# Mutating a minibinder against a Halorubrum DUF7718 protein

The target, a DUF7718 domain-containing protein from Halorubrum: MTRQSDFEYVYEADRVGGVVFQIGARADPSTNNPESFAAILFFELADGSRIEVAKVDNAEHDEGEIHLDRFYRETGADIKDFEVPISNLWEAEDHLNEHARTYGQTYLKNHGKGLRDEG

The starting binder, 66 residues long: DLDGLTDSQKRRVAARLEYDIRKAIEDGDEDAARRLRDTAYEFLRRFGSNANLRSATEELRDFLRR

Here is the predicted structure of the unmutated complex.
């Protein structure tokens, strides 16, 4: 069992431009009792590296506020969005699943040329 | 059961069931295993085969038969 996957489960959300976008979920104590959690939309490079496109979690702040990281944005990708209608892990996954194509396409548009052209 | 699921939502449910099955076997939780067996059989019957879920369900059946 490899340490590279820290998700409790992973599934394919969509395929865009030959890229498979996946959603992974993890939680503490577990996804059956998610007091803190993360749901992450990502894809993998040929070398197995994971590239995060968007993430919903509540574990990065003292108050545990749920927020969306919109890594697909061309600018402001590091600014956290606290104004999302997401209240739990299930809704977080549902949100990412619903928007996987749009967020994935946007990521590839904004950042994809750098990925292909870097040697 | 939810008849309105998209393909990606079905994949989510299958992935979650697979995880829950492995956890129940690891924990030795026979009550959870019996409930998961019934749910997994219904999922596979209604929505078609998923190789990973089918494999996990066979392991679950073997766990309960012991």
């Amino acid at each position: 069992m490899t340490r590279q996957s820290d998700f409790e489960y992973v599934y394919e959300a969509d395929r865009v431009g030959g890229v498979v976008f996946q959603i992974g979920a993890r939680a503490d104590p577990s996804t059956n009792n998610p007091e803190s959690f993360a749901a992450i939309l990502f894809f993998e490079l040929a070398d197995g590296s994971r590239i995060e496109v968007a993430k919903v979690d509540n574990a990065e702040h003292d108050e545990g506020e749920i927020h969306l990281d919109r890594f697909y944005r061309e600018t402001g990708a590091d600014i956290k969005d606290f104004e999302v209608p997401i209240s739990n892990l299930w809704e977080a996954e549902d949100h990412l699943n619903e928007h996987a194509r749009t967020y994935g396409q946007t990521y590839l548009k904004n950042h994809g040329k750098g990925l292909r052209d870097e040697g | 059961d939810l008849d309105g699921l998209t393909d990606s939502q079905k994949r989510r449910v299958a992935a979650r069931l697979e995880y829950d099955i492995r956890k129940a076997i690891e924990d030795g939780d026979e009550d959870a295993a019996r409930r998961l067996r019934d749910t997994a059989y219904e999922f596979l019957r209604r929505f078609g085969s998923n190789a990973n879920l089918r494999s996990a369900t066979e392991e679950l059946r073997d766990f309960l038969r012991r």

The site on the target combines strand residues E8 to E12, loop residues S30 to N32, and helical residues W90, E93, D94 and N97. The binder lays its first helix against it. All structures and binding effects here are computed rather than measured, so they may be mistaken.

Each candidate is compared with the parent sequence, the best design so far. Mutations are always in the binder.

## R11F and R12N

R11 packs against the target's E12 and hydrogen-bonds to its backbone. R12 rests on the target's Y11, W90 and E93, forming a salt bridge with E93. Can phenylalanine and asparagine stand in?

Predicted binding is much weaker, and no reliable pose emerges. Losing the salt bridge may contribute, though the two mutations cannot be separated.

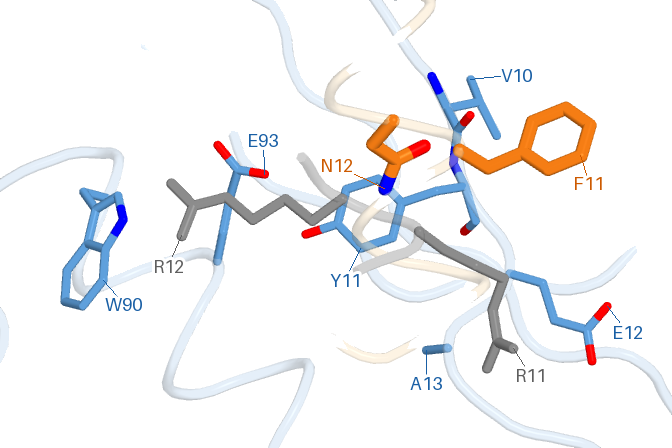
R11F and R12N near target Y11, E12, W90 and E93, with old side chains gray, new ones orange and target residues blue. These views use one predicted model apiece and draw its polar contacts as dashes; a bond that most other predictions lack is treated as absent in the text.

## R11K and R16N

R16 packs on the target's Y9 and T31 and hydrogen-bonds to N32 and the T31 backbone. What if it becomes asparagine while R11, beside target E12, becomes lysine?

The candidate underperforms in silico, and its placement is uncertain. Lysine keeps the charge, but asparagine may be too short to span both strand and loop.

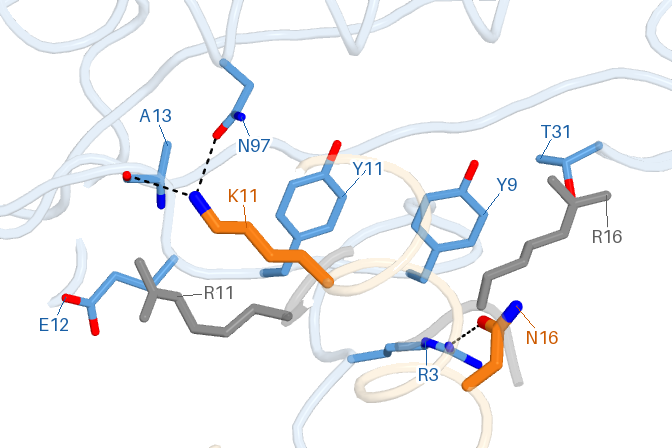
R11K and R16N with target Y9, E12 and T31.

## R11L and D20L

D20 only grazes the target's N32. Do leucines suit this position and R11's place against target E12?

The pair is predicted to impair binding. Leucine's side chain cannot hydrogen-bond, but without a dependable pose neither mutation can be singled out.

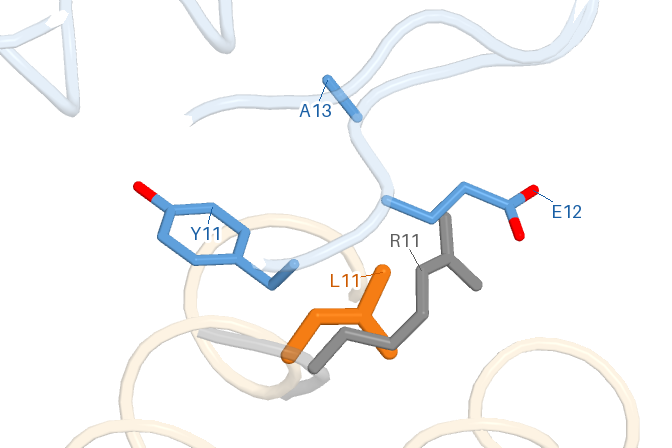
R11L beside target Y11, E12 and A13.

## R11Q and R16S

Could smaller, neutral side chains take over R11's bond to the target strand and R16's bonds to the target loop?

This candidate ranks far worse and finds no settled position. Serine probably lacks the reach of R16, although glutamine may share the blame.

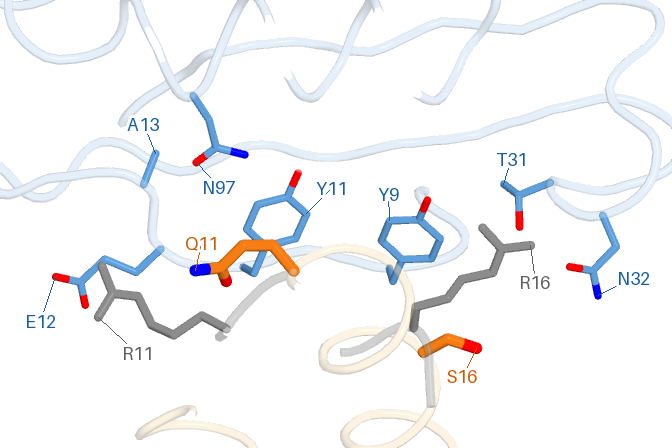
R11Q and R16S with target Y9, E12, T31 and N32.

## Y19F and K23Y

Y19 packs on the target's E8 and Y9 and hydrogen-bonds to E8, while K23 has no lasting contact. What comes of removing a hydroxyl from one and giving the other a ring?

Predicted binding is essentially unchanged, so the parent sequence stays. F19 keeps the packing without the hydrogen bond, and Y23 finds no steady partner. The ring at 19 seems to matter more than its hydroxyl.

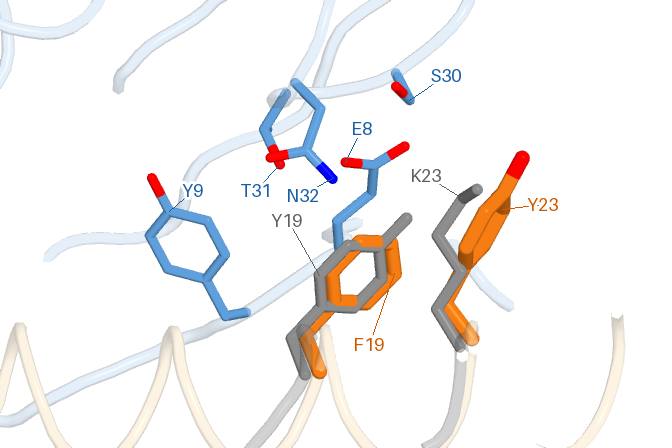
Y19F and K23Y near target E8, Y9 and N32.

## R11H and R12V

How do histidine and valine fare where arginines meet the target's E12 and its Y11, W90 and E93?

They are predicted to destabilize the complex severely, leaving no trustworthy pose. Valine cannot form R12's salt bridge, and its branched shape is poorly suited to helices; either could contribute.

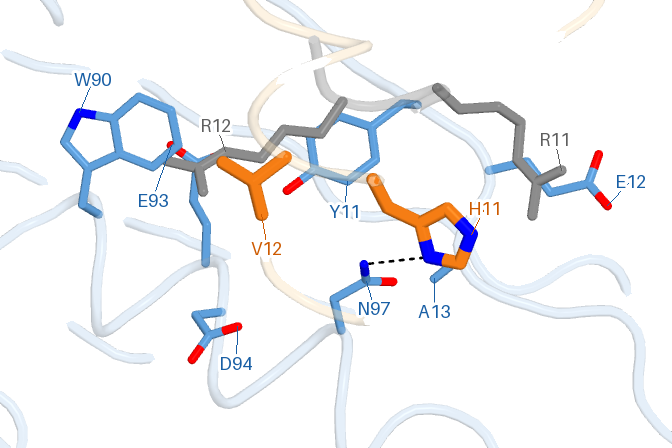
R11H and R12V with target Y11, E12, W90 and E93.

## S8G and R11N

S8 touches the target's A13 and hydrogen-bonds to N97. What happens if it loses its side chain and R11, on target E12, shortens to asparagine?

The candidate outperforms in silico and becomes the parent sequence. G8 bonds to N97 through its backbone, and N11 keeps the bond to the E12 backbone while packing on target Y11. R16 also gains a hydrogen bond to T31. Smaller residues may let the helix settle better, but the credit belongs to the pair.

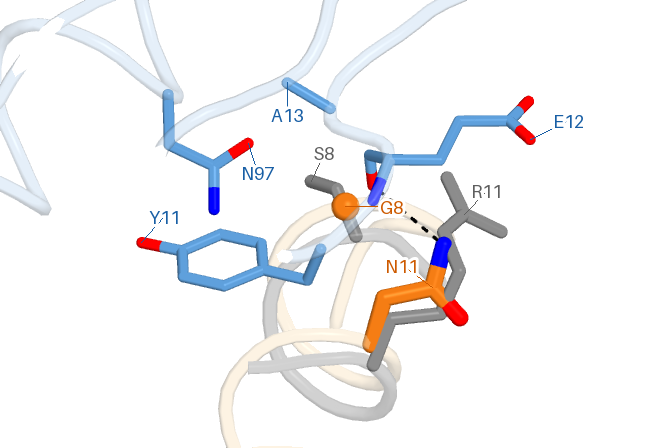
S8G and R11N with target Y11, E12, A13 and N97.

## K23Q

In the new parent sequence, K23 just brushes the target's N32. Does trading its charge for an amide matter?

The ranking hardly moves, and the mutation is not kept. Q23 makes no stable contact, which suggests a position on the fringe of the interface.

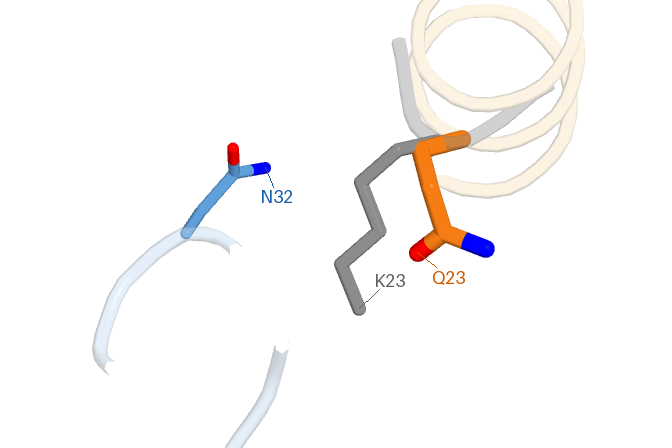
K23Q near target N32.

## Q9G

Q9 has only a faint contact with the target's N97. Can its side chain go?

Predicted binding is weaker. G9 retains that faint contact, so the contacts offer no explanation. A second glycine beside G8 may loosen the helix.

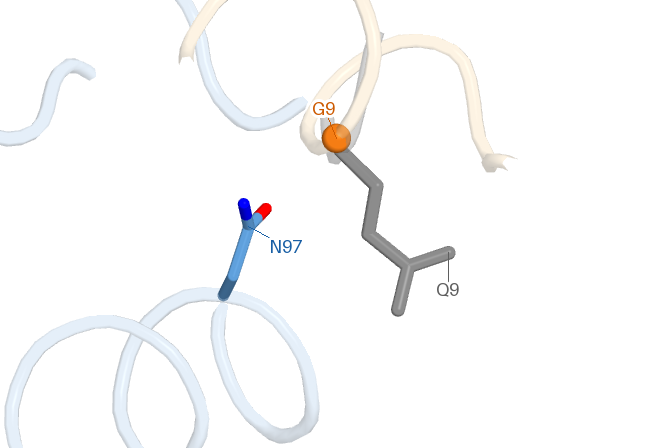
Q9G near target N97.

## R16Q and Y19H

Both R16 and Y19 pack on the target's Y9; R16 also bonds to T31 and N32, and Y19 to E8. Will glutamine and histidine serve?

The candidate underperforms badly in silico, with no clear docking position. Shrinking both residues plausibly removes too much support around Y9 and the loop.

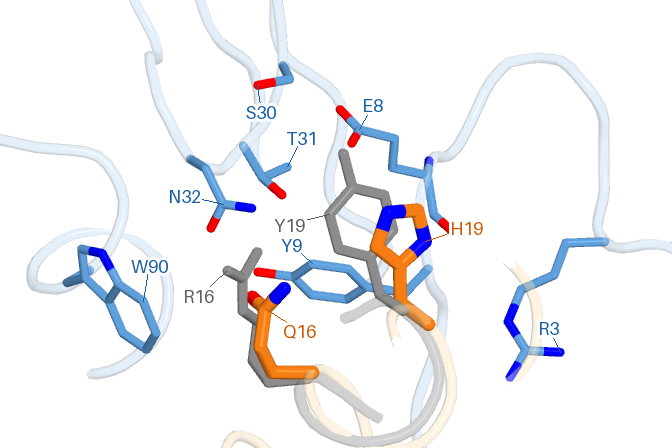
R16Q and Y19H with target E8, Y9, T31 and N32.

## R12L and R16L

R12 now packs on the target's Y11, W90 and E93, bonds to the W90 backbone and pairs with D94. R16 links target Y9 to the loop. With aromatic rings nearby, what would two leucines do?

They are predicted to impair binding sharply, and no pose is convincing. Leucine can mimic arginine's hydrocarbon stem, but the polar tip seems necessary at one or both positions.

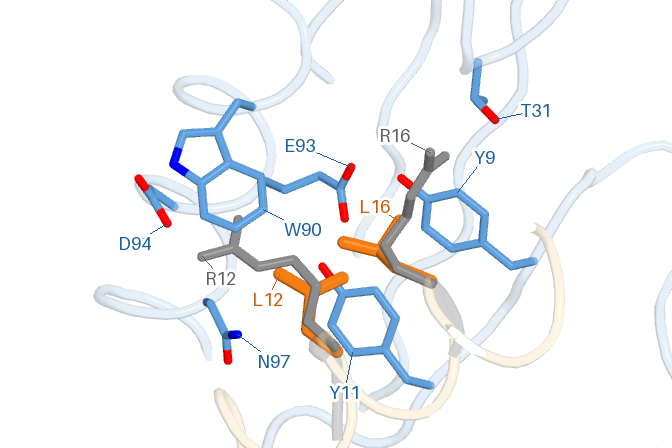
R12L and R16L with target Y9, Y11, T31, W90 and D94.

## D20N

D20 makes only glancing contact with the target's N32. What does swapping its acid for an amide do?

This mutation is predicted to stabilize the complex and is carried forward. N20 hydrogen-bonds to N32. The amide can donate as well as accept hydrogen bonds, and shedding a negative charge may also help against this acidic target.

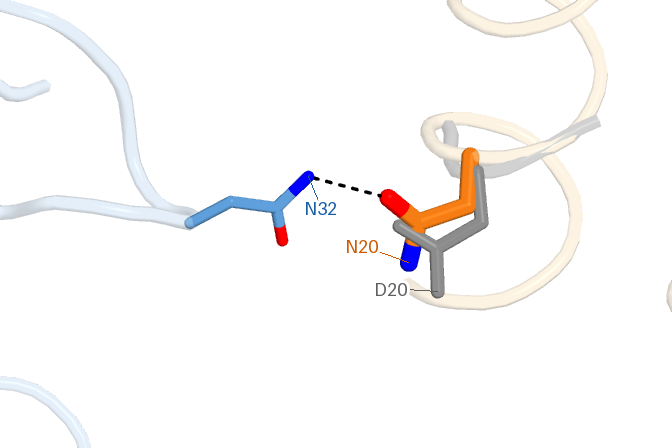
D20N beside target N32.

## Q9N and A15V

A15 sits against the target's Y9 and Y11, while Q9 skims N97. How does the interface take a larger residue at 15 and a shorter one at 9?

The candidate ranks much worse and cannot be placed reliably. Valine may crowd the two tyrosines, though Q9N could also be responsible.

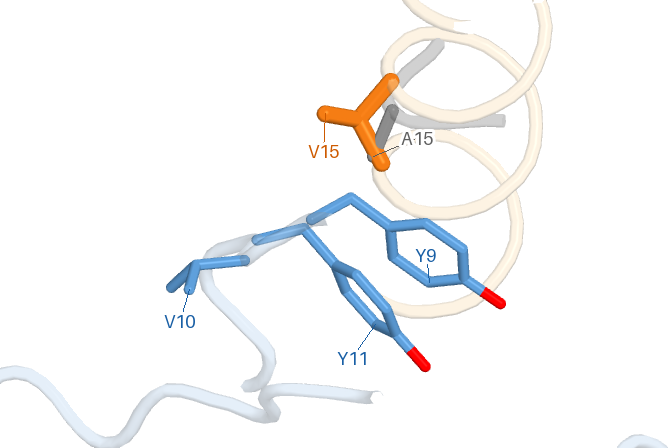
A15V with target Y9, V10 and Y11.

## R12D

R12 lies against the target's Y11, W90 and E93 and forms a salt bridge with D94. What if its charge is reversed?

Predicted binding is far weaker, with no credible pose, and this time one mutation accounts for it. Aspartate is short and would probably be repelled by E93 and D94.

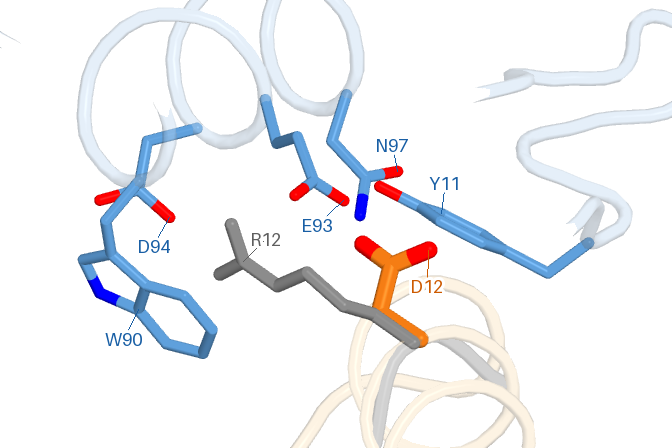
R12D near target Y11, W90, E93 and D94.

## L2W and N11L

L2, in a loop, has no persistent target contact. N11 packs on the target's Y11 and bonds to the E12 backbone. What do tryptophan and leucine bring?

The candidate outperforms by a wide margin in silico and becomes the parent sequence. L11 packs on Y11 without the hydrogen bond, and G8 loses its bond to N97. Meanwhile Q9 bonds to target D94, R12 adds packing on Y9, and R16 reaches W90.

Leucine suits both a helix and an aromatic neighbor, so it may seat the binder better. Yet W2, despite having no steady contact, cannot be ruled out. The earlier loss with L11 may reflect its partner D20L or the different parent sequence.

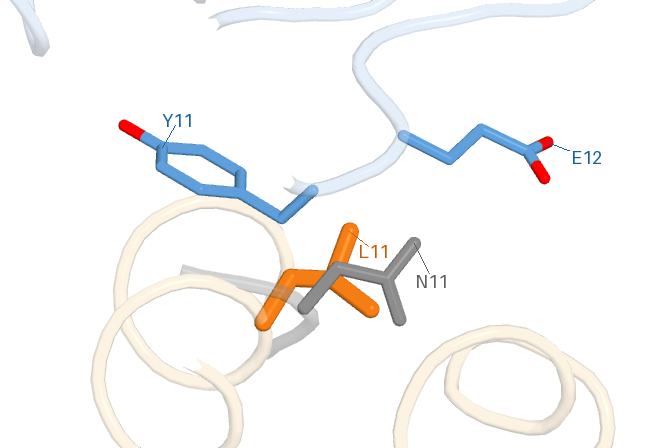
N11L beside target Y11 and E12.

## Q9R and K23Q

Q9 now hydrogen-bonds to the target's D94, while K23 has no regular partner. How do arginine and glutamine do in their places?

The pair is predicted to destabilize the complex greatly. The binder adopts a different pose, with R9 packing on target Y11 and bonding to N97 and the E12 backbone; Q23 remains unengaged. Since K23Q was neutral earlier, R9 is the likelier cause, perhaps by pulling the helix out of place.

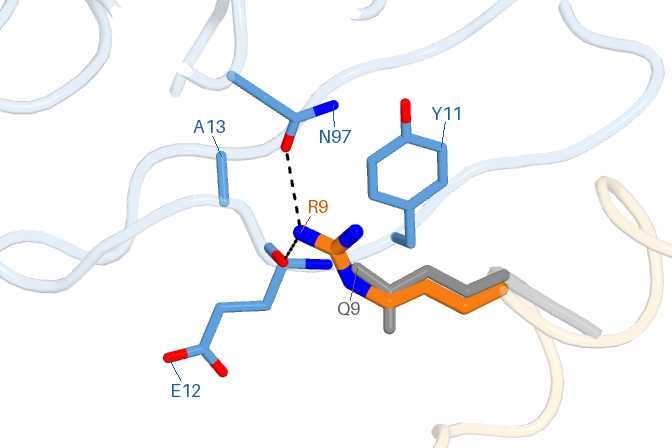
Q9R with target Y11, E12, A13 and N97.

## L11R and R12S

L11 packs on the target's Y11. R12 touches Y9, Y11 and W90 and forms salt bridges with E93 and D94. Can the arginine move back one position, leaving serine behind?

The candidate ranks far worse. R11 packs on Y11 and bonds to the E12 and A13 backbones, while S12 touches Y11 and bonds to E93. Binder Q9 and V13 gain packing on W90, and R16 bonds to Y9. However, R16 loses T31 and N32, and binder S55 leaves E12. The new contacts apparently cannot replace the salt bridges and the hold on the loop.

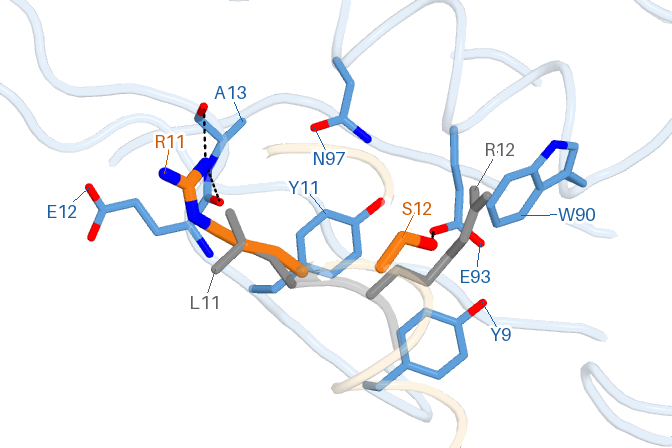
L11R and R12S with target Y11, E12, W90 and E93.

## What this target wants

The best design carries L2W, S8G, R11L and D20N. It ranks far better than the start, with a confidently predicted interface.

Its sequence: DWDGLTDGQKLRVAARLEYNIRKAIEDGDEDAARRLRDTAYEFLRRFGSNANLRSATEELRDFLRR

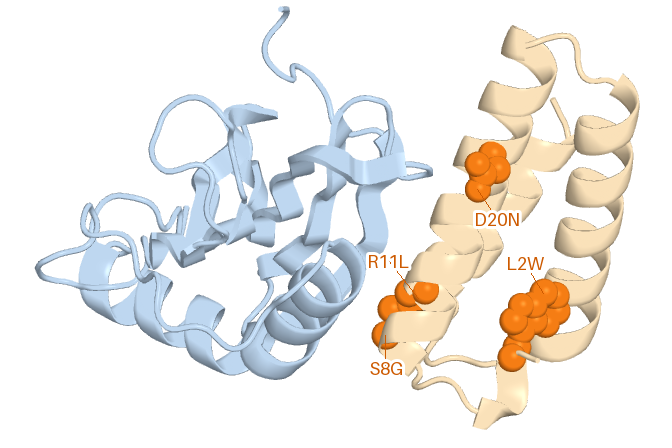
The final complex, target pale blue and binder pale orange, with side chains that differ from the start as orange spheres.

The predictions favor arginine at binder position 12, its stem against the target's aromatic residues and its charge beside E93 and D94. They also favor arginine at 16, spanning target Y9, W90, T31 and N32, although it was only ever replaced alongside another mutation.

Around these anchors, they favor leucine at 11 on target Y11 (in company with W2 and G8), a small alanine at 15, and an aromatic ring at 19 over E8 and Y9. Neutral amides suit the edges, with binder Q9 bonding to D94 and N20 to N32. Binder S55 adds packing on E12, while position 23 appears to matter little.

The predictions argue against an acid at 12, glycine at 9 next to G8, and shortening either anchoring arginine. With less certainty, they also discourage extra bulk at 15 and arginine at 9.